# Side chain by side chain: a nanobody against a Lactobacillales superoxide dismutase

The surface this nanobody covered was a patchwork of helices, strands and loops. A pair of neighbouring tryptophans lay within a stretch rich in acidic residues, while nearby segments contributed arginines, a methionine and the start of another helix. It belonged to a protein annotated as a superoxide dismutase from Lactobacillales, and the sequence used here may represent just one domain.

Target sequence: MSFQVYQIDGFDEPWWFEDDWHEHVVAVQTADSLEEAARIFQGESLKLQGLFPKTRSRVEGMRAFWQPGETDWCEPCANDEQVYHSLVLYENQQALSETRVNELTSILDNINHRSSGKNHLKGEG

Starting nanobody: QLQLVESGGGLVQAGGSMRLSCAASRNTVNFPMGWHRQAPGKQRELVAKIFDDLIDYADSVKGRFTISRDNTKNTVYLQMNSLKVEDTAVYYCAAHDLFLNEYYWGQGTQVTVSS

This is the structural model for those sequences.
């Protein structure tokens, strides 16, 4: 098993995660190839995009989804904080290398081309 | 290897202002970056962080400090206003290379706020 698509709930978007992210995983799907993982990531992203009015990405393979005003008690913050539902595509339980991010971008472009009329999720603002 | 060099620290009176700079040795556009500080006898703490257009602050500095980035100069800034004696610390610039999962730190710059 080489690739994982994690759903992680928390008070931070995924590009802020530190090494303790695994304690916040709410779902995981595994894949043997980047192409299979990319299809899982795309499918889960579309599902979450349908559930939440806000989404953001700045790195391919990392995307946050949220409903403004969905808060929960943040014990270390001593405050109610906005909840983010994040989706990440990792290799061997680690963030993708730059080479893999470039490959993922190409794979997602191909998936969107075959699916005429759909836009792939972008990590650029 | 990424090198970070802080500058702009020094002595300032309480209520004053100061701007810190962190020059990176190469392009950091895809790096979450931030400022941390360590006062004598205390643990290092996050002050402010920036990634692309996304910014967050420690509660103790909100409304007084502003982080910004000039990607054409590979430089991150910390504008510090309404300085207090408790802001006295060594300020460190940090960068996180998300692709390598590596953290880089500058050598720090001293900020001393006198009453």
């Amino acid at each position: 098993m080489s690739f994982q698509v994690y759903q992680i709930d928390g008070f931070d978007e995924p590009w802020w995660f530190e090494d303790d992210w695994h304690e916040h995983v709410v779902a995981v799907q595994t894949a043997d190839s980047l192409e299979e993982a990319a299809r899982i990531f795309q499918g889960e992203s579309l599902k979450l995009q349908g559930l939440f009015p806000k989404t953001r990405s700045r790195v391919e393979g990392m995307r946050a989804f949220w409903q403004p005003g969905e808060t929960d008690w943040c014990e270390p913050c001593a405050n109610d904080e906005q909840v983010y539902h994040s989706l990440v595509l990792y290799e061997n339980q680690q963030a993708l290398s730059e080479t893999r991010v470039n490959e993922l971008t190409s794979i997602l472009d191909n998936i969107n081309h075959r699916s005429s009329g759909k836009n792939h999720l972008k990590g650029e603002g | 290897q990424l090198q970070l060099v802080e500058s702009g620290g020094g002595l300032v009176q309480a209520g004053g202002s100061m701007r810190l700079s962190c020059a990176a040795s190469r392009n950091t556009v895809n790096f979450p970056m931030g400022w941390h500080r360590q006062a004598p006898g205390k643990q290092r703490e996050l002050v402010a962080k920036i990634f692309d257009d996304l910014i967050d602050y420690a509660d103790s500095v909100k409304g007084r400090f502003t982080i910004s980035r000039d990607n054409t100069k590979n430089t991150v800034y910390l504008q510090m206003n309404s300085l207090k004696v408790e802001d006295t610390a060594v300020y460190y610039c940090a960068a996180h290379d998300l692709f390598l999962n590596e953290y880089y730190w500058g050598q720090g710059t001293q900020v001393t706020v006198s009453s």

On the target, the tryptophans W15 and W16 sat in a helical turn, flanked by the loop residues D12, F17, E18 and D19. R56 and M62 lay in strands, with R58 and V59 in the loop between them, and a loop from A95 to S97 led into the helix carrying E98 and V101. Numbering runs sequentially along each chain and follows no antibody scheme.

Every structure and outcome below was computed, and none came from a binding measurement. Each trial made one or more replacements in the best design so far and was compared with it. The edited positions lay in the nanobody's binding loops, known as CDRs.

## Trial 1: F51L

With F51L in CDR2, the nanobody was expected to be a weaker binder than the starting design. Leucine kept the position hydrophobic but gave up the broad, flat ring of phenylalanine. Neither design could be placed on the target with confidence, so contacts could not explain the difference. F51 stayed.

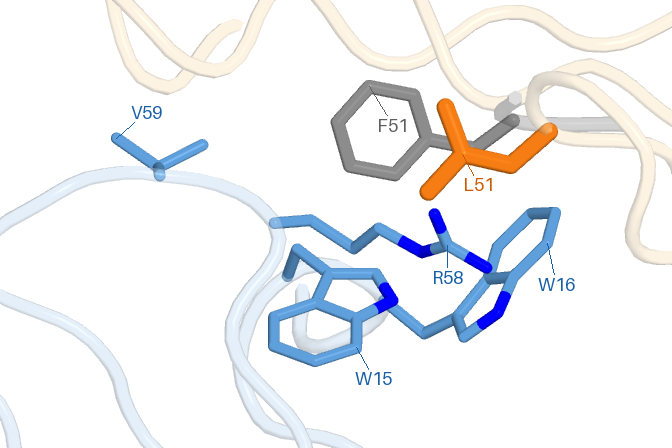
F51L near target W15, W16, R58 and V59, with the old side chain in gray, the new one in orange and target residues in blue. These views use one predicted model apiece and draw its polar contacts as dashes; the discussion ignores those that don't recur across predictions.

## Trial 2: I50L

Next door in CDR2, I50L also gave a weaker predicted binder and was dropped. Isoleucine and leucine are the same size and differ in where the side chain branches. That shape may have mattered locally, but there was no reliable binding geometry in which to check.

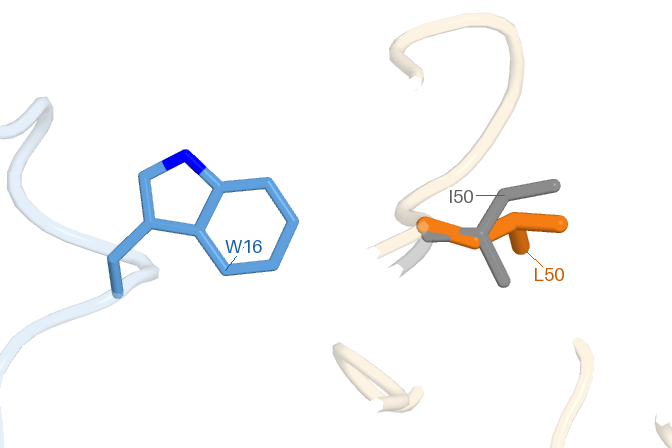
The I50L replacement, shown with target W16.

## Trial 3: K49R and H96R

K49R in CDR2 and H96R in CDR3 came together, and the result was expected to be a far stronger binder. The nanobody now took up a credible position on the target. Its R49 formed a salt bridge with target D12 and rested against W16, while its R96 made a hydrogen bond to the backbone of target F17.

Arginine ends in a flat, positively charged group that can donate hydrogen bonds and lie against aromatic rings, which plausibly suited this acidic, aromatic stretch. This trial alone could not divide the credit between the replacements. Both were carried forward.

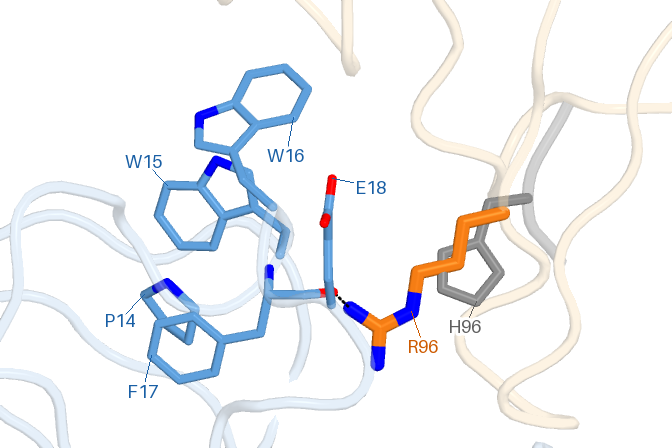
H96R beside target P14, W15, W16, F17 and E18.

## Trial 4: L54D

The CDR2 replacement L54D was predicted to make a much weaker binder. Leucine had nestled against target W15, R56 and R58. Aspartate hydrogen-bonded to W15 and W16 and touched W16 and R58, but it left R56 and brought a negative charge close to target E13.

Elsewhere, binder P32 lost its contact with target W15, and binder Y103 its contact with E18. The new hydrogen bonds apparently could not pay for charge repulsion and lost hydrophobic packing. L54 was retained.

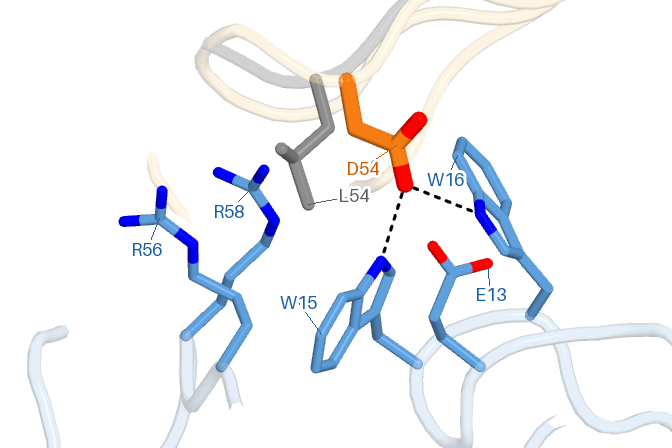
L54D among target E13, W15, W16, R56 and R58.

## Trial 5: Y103M

Y103M, in CDR3, yielded a design expected to be a stronger binder. Tyrosine had made a hydrogen bond to the backbone of target F17 and leaned on E18, whereas methionine kept only the E18 contact. A slimmer, more flexible side chain may have been easier to accommodate, but the contacts did not explain the gain. M103 joined R49 and R96 in the best design so far.

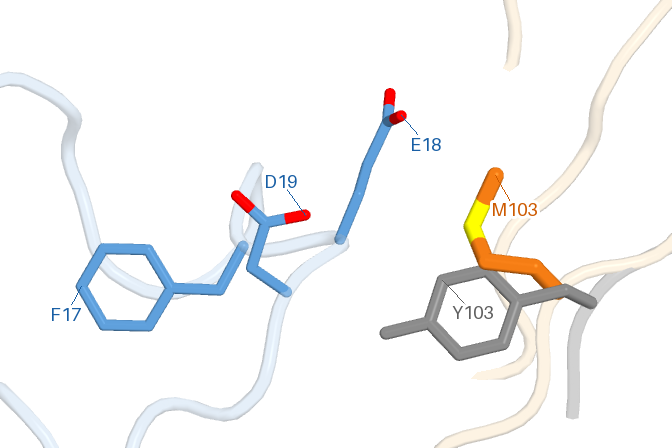
Y103M alongside target F17, E18 and D19.

## Trial 6: F51V

A far weaker binder was predicted when F51V was introduced into CDR2. In the best design so far, the phenylalanine ring lay against target W15, W16 and R58. With valine, the nanobody had no dependable placement. Since leucine had also fared worse here, the likely requirement was a large aromatic face able to span these target residues. Phenylalanine stayed.

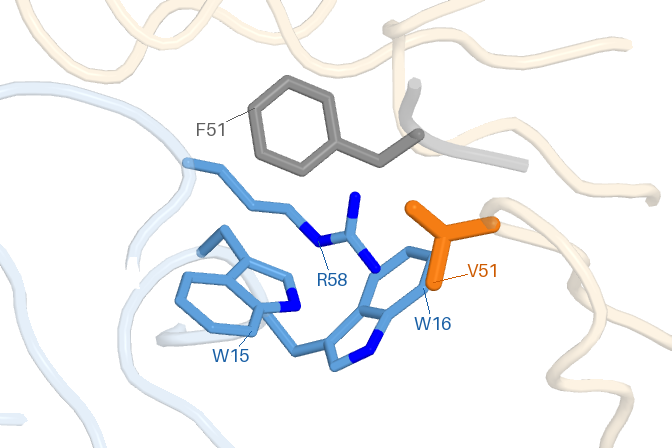
F51V with target W15, W16 and R58.

## Trial 7: R49K

Returning to lysine in CDR2 with R49K was expected to give a much weaker binder. Arginine had paired with target D12 while lying against W16, and without it the complex could no longer be modelled confidently, even with binder R96 present. This isolated R49 as important and suggested that a positive charge alone was insufficient. The arginine was kept.

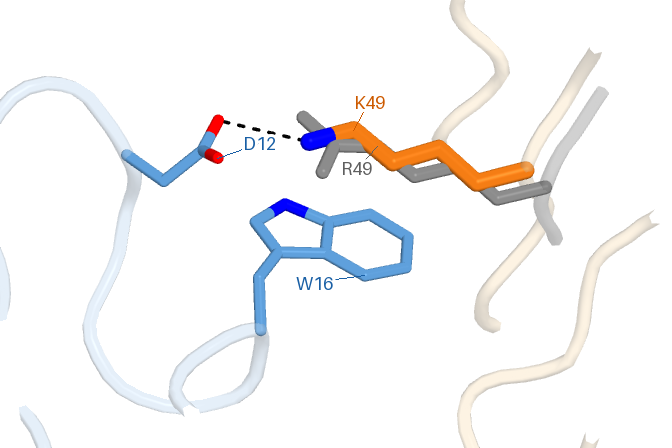
R49K next to target D12 and W16.

## Trial 8: L100A

Shortening a CDR3 side chain with L100A made for a stronger predicted binder. Neither leucine nor alanine touched the target consistently, and binder M103 lost its contact with target E18, so the contacts offered no explanation. Removing a bulky, unengaged side chain may have let the loop settle differently. A100 was carried forward along with R49, R96 and M103.

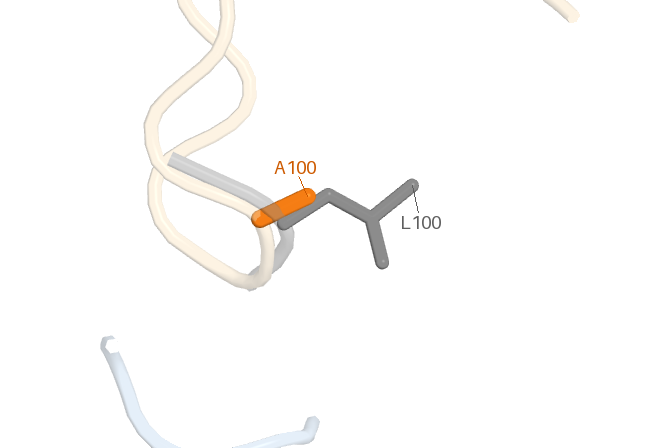
L100A, with no target residue near enough to be drawn.

## Trial 9: L54E

The L54E variant was expected to be a far weaker binder. Glutamate at this CDR2 position formed a salt bridge with target R58, hydrogen-bonded to W15 and pressed against W16 and R58. However, it gave up leucine's packing with W15 and R56 and sat near the like charge of target E13. Binder R96 also stopped packing against target F17.

Both acidic replacements thus fared badly despite new polar contacts, suggesting that an uncharged, hydrophobic side chain suited this spot better. Leucine remained.

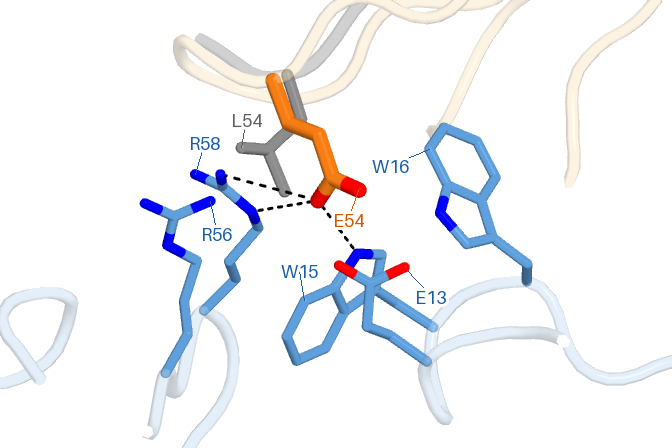
L54E among target E13, W15, W16, R56 and R58.

## Trial 10: L98F

In CDR3, L98F led to a much weaker predicted binder and was set aside. Leucine had touched target W15 and M62. Phenylalanine kept M62 but exchanged W15 for V59, and binder R96 lost its packing against target F17. The larger ring probably shifted the loop away from the target's aromatic stretch, a sign that shape mattered here as well as hydrophobicity.

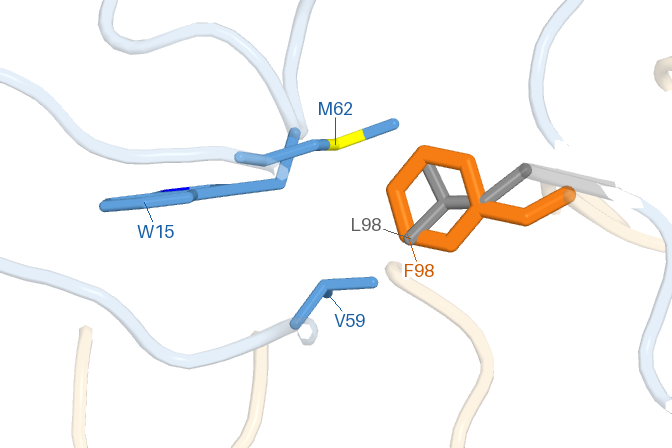
L98F near target W15, V59 and M62.

## Trial 11: R49Y

With R49Y in CDR2, the expectation was a far weaker binder, and no trustworthy arrangement of the complex emerged. Tyrosine could in principle lie against target W16 as arginine had, but a neutral side chain cannot form the salt bridge with D12. An aromatic ring alone seemed no more adequate than lysine's charge alone, and R49 stayed.

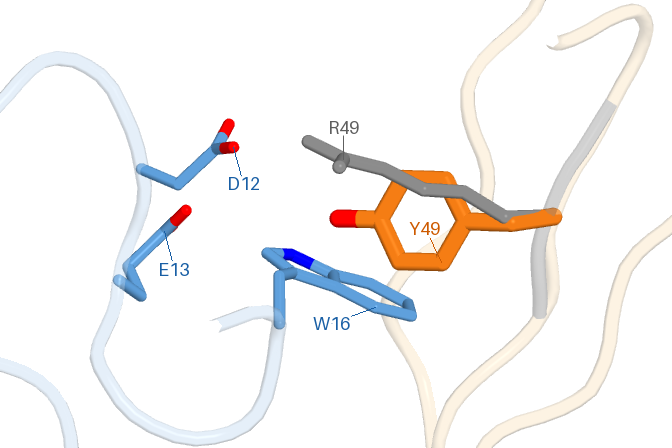
R49Y laid onto the earlier design's pose, with target D12, E13 and W16.

## Trial 12: P32G

The CDR1 replacement P32G was predicted to produce a much weaker binder. Proline had sat against target W15 and W16, while the glycine variant's position on the target was uncertain. Proline's ring fits well against aromatic faces and also restrains the backbone. Glycine does neither, so lost packing, added flexibility or both could have been responsible. P32 was retained.

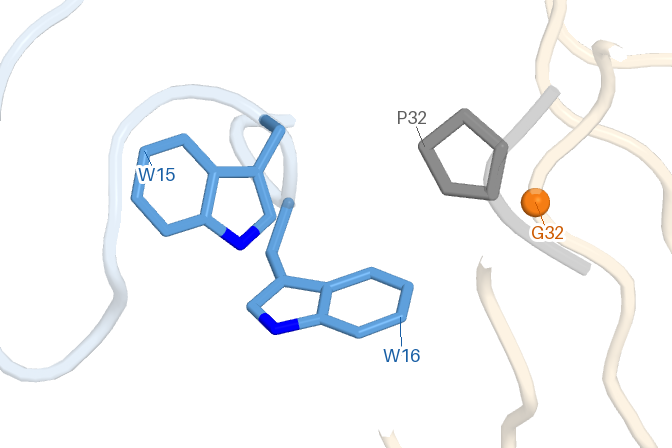
P32G beside target W15 and W16.

## Trial 13: F99L

F99L in CDR3 left the nanobody a far weaker binder in the prediction. Phenylalanine had covered target S97, E98 and V101, where a loop runs into a helix. The leucine variant could not be placed reliably, perhaps because the smaller side chain covered too little of this part of the site. The replacement was discarded.

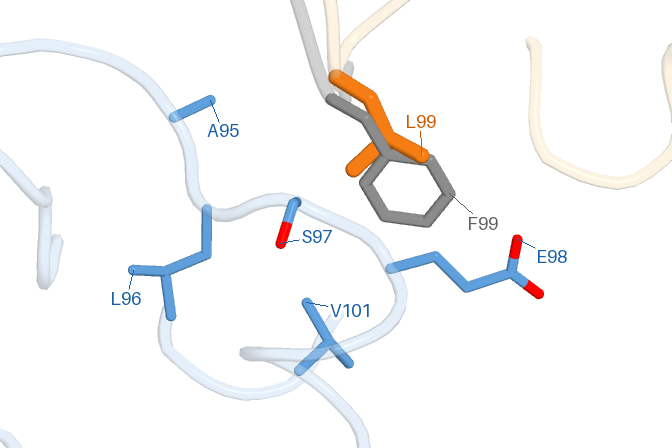
F99L with target A95, L96, S97, E98 and V101.

## Trial 14: R49Y and R96N

Combining R49Y in CDR2 with R96N in CDR3 was expected to make a much weaker binder, with no convincing binding geometry. The pair removed the arginine that engaged target D12 and W16, along with the one that packed against F17 and hydrogen-bonded to its backbone. Asparagine is shorter and uncharged, but R49Y had already been very damaging alone, so the effect of R96N could not be judged. Both arginines stayed.

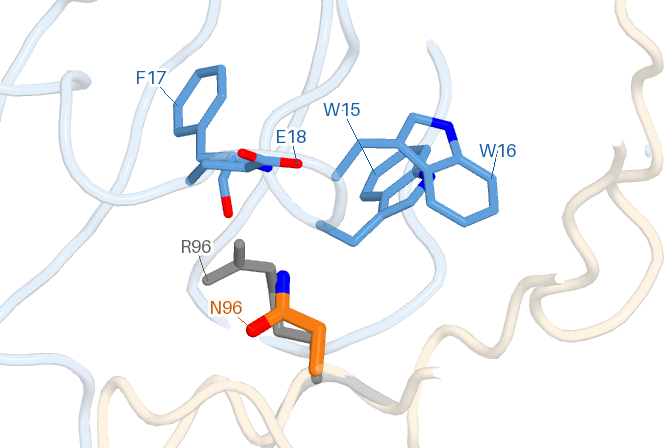
R96N laid onto the earlier design's pose, with target W15, W16, F17 and E18.

## Trial 15: R96E and L98K

A far weaker binder was also the prediction for R96E with L98K, both in CDR3, and the complex was left poorly defined. R96E reversed the charge of a side chain that had bonded to the backbone of target F17, next to the acidic E18. L98K put a charge where leucine had met target W15 and M62. Either could have been harmful, and neither was kept.

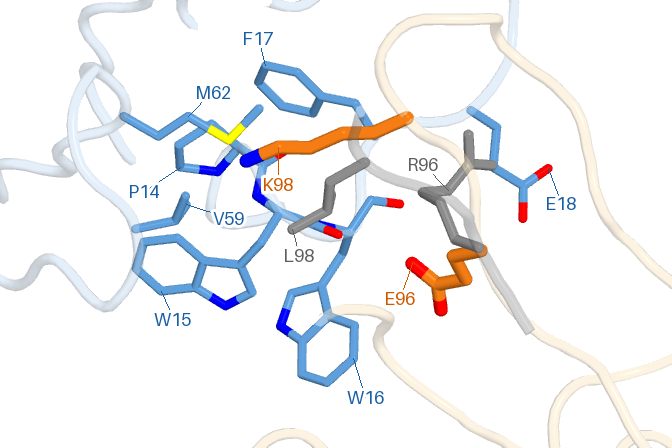
R96E and L98K laid onto the earlier design's pose, with target residues including W15, F17, E18 and M62.

## Trial 16: L98E

On its own, L98E was expected to yield a much weaker binder, again without a secure placement. Leucine's partners, target W15 and M62, are largely nonpolar and would offer a buried carboxylate little in exchange for the water it shed. Together with L98F, this suggested that the CDR3 position needed both leucine's hydrophobic character and something close to its shape. L98 remained.

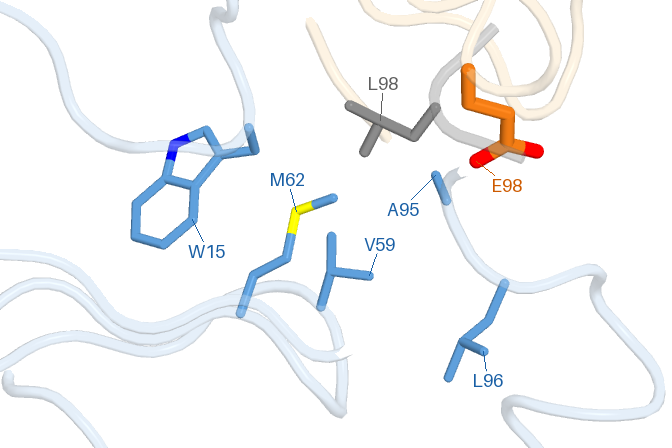
L98E near target W15, V59, M62, A95 and L96.

## Trial 17: L54W

Enlarging a CDR2 side chain with L54W gave a far weaker predicted binder, whose position on the target was unresolved. Tryptophan avoided the negative charge of the earlier replacements here, but it may have been too bulky for the space leucine occupied beside target W15, R56 and R58. All three variants were consistent with a preference for a medium-sized hydrophobic residue, and L54 was kept.

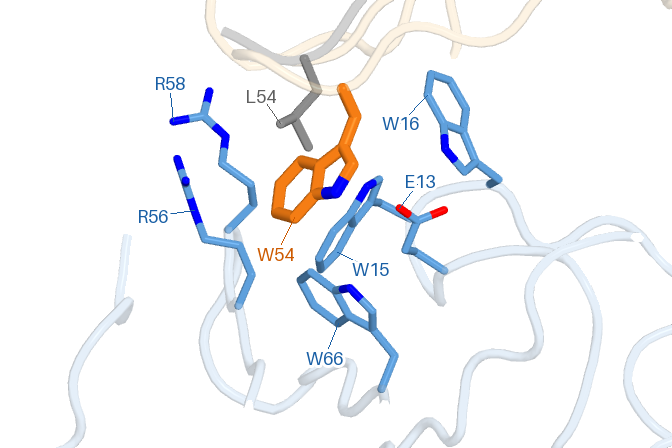
L54W among target E13, W15, W16, R56, R58 and W66.

## Trial 18: R49K

R49K was tried again, now in the design carrying A100, and was once more expected to be a much weaker binder. This time the complex could be modelled, and lysine preserved both the salt bridge with target D12 and the contact with W16. The visible loss lay elsewhere, in the packing of binder R96 against target F17.

The local contacts therefore did not account for so large a drop. Arginine's broader tip may have held CDR2, and with it the rest of the interface, in a better orientation. R49 stayed.

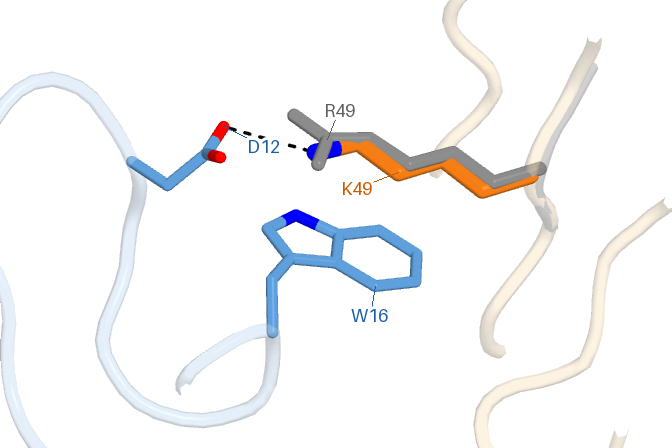
R49K shown with target D12 and W16.

## Trial 19: R49D

Reversing the same CDR2 charge with R49D was predicted to make a far weaker binder, and no reliable complex was obtained. Aspartate is much shorter than the arginine that had reached target W16, and it would be expected to repel D12. Like lysine and tyrosine, it lacked arginine's combination of positive charge and a flat end group. It was not adopted.

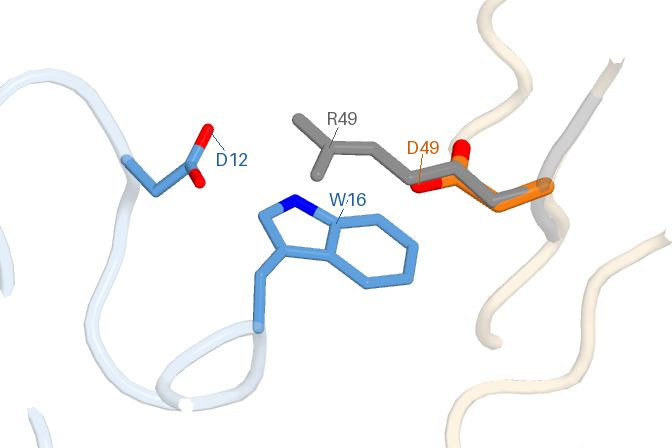
R49D laid onto the earlier design's pose, with target D12 and W16.

## The final design: K49R, H96R, L100A and Y103M

The best design overall was the one from trial 8. It was expected to be a far stronger binder than the starting nanobody, although confidence in its predicted interface was only moderate.

Final nanobody: QLQLVESGGGLVQAGGSMRLSCAASRNTVNFPMGWHRQAPGKQRELVARIFDDLIDYADSVKGRFTISRDNTKNTVYLQMNSLKVEDTAVYYCAARDLFANEMYWGQGTQVTVSS

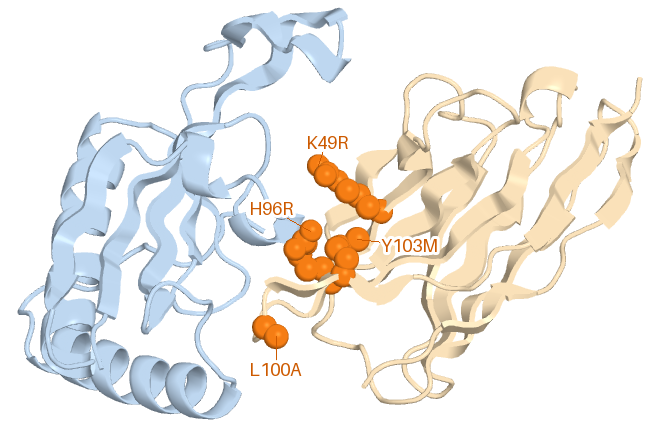
The whole final complex, with the target in pale blue, the binder in pale orange and the side chains that differ from the start as orange spheres.

## What this target wants from a binder

The predictions favored a close hydrophobic fit around target W15 and W16. On the binder, that meant proline at 32 and an aromatic phenylalanine at 51 against both tryptophans, with medium-sized leucines at 54 and 98 meeting W15. Another phenylalanine, at 99, extended the interface to target S97, E98 and V101.

Around that core, the clearest preference was for arginine at binder position 49, pairing with target D12 while lying against W16. Binder R96 engaged target F17, although it was never changed alone, and binder D52 and D53 formed salt bridges with target R58 but were never varied. Alanine at 100 and methionine at 103 were favored for reasons the contacts left open.

The changes to avoid, according to the predictions, were shrinking binder residues 32, 51 or 99, putting an acid or a bulky ring at 54 or 98, and giving up arginine at 49, even for lysine. The subtle I50L replacement was also disfavored in the starting design. At position 54, added hydrogen bonds and even a new salt bridge did not make up for the loss of a well-fitting leucine.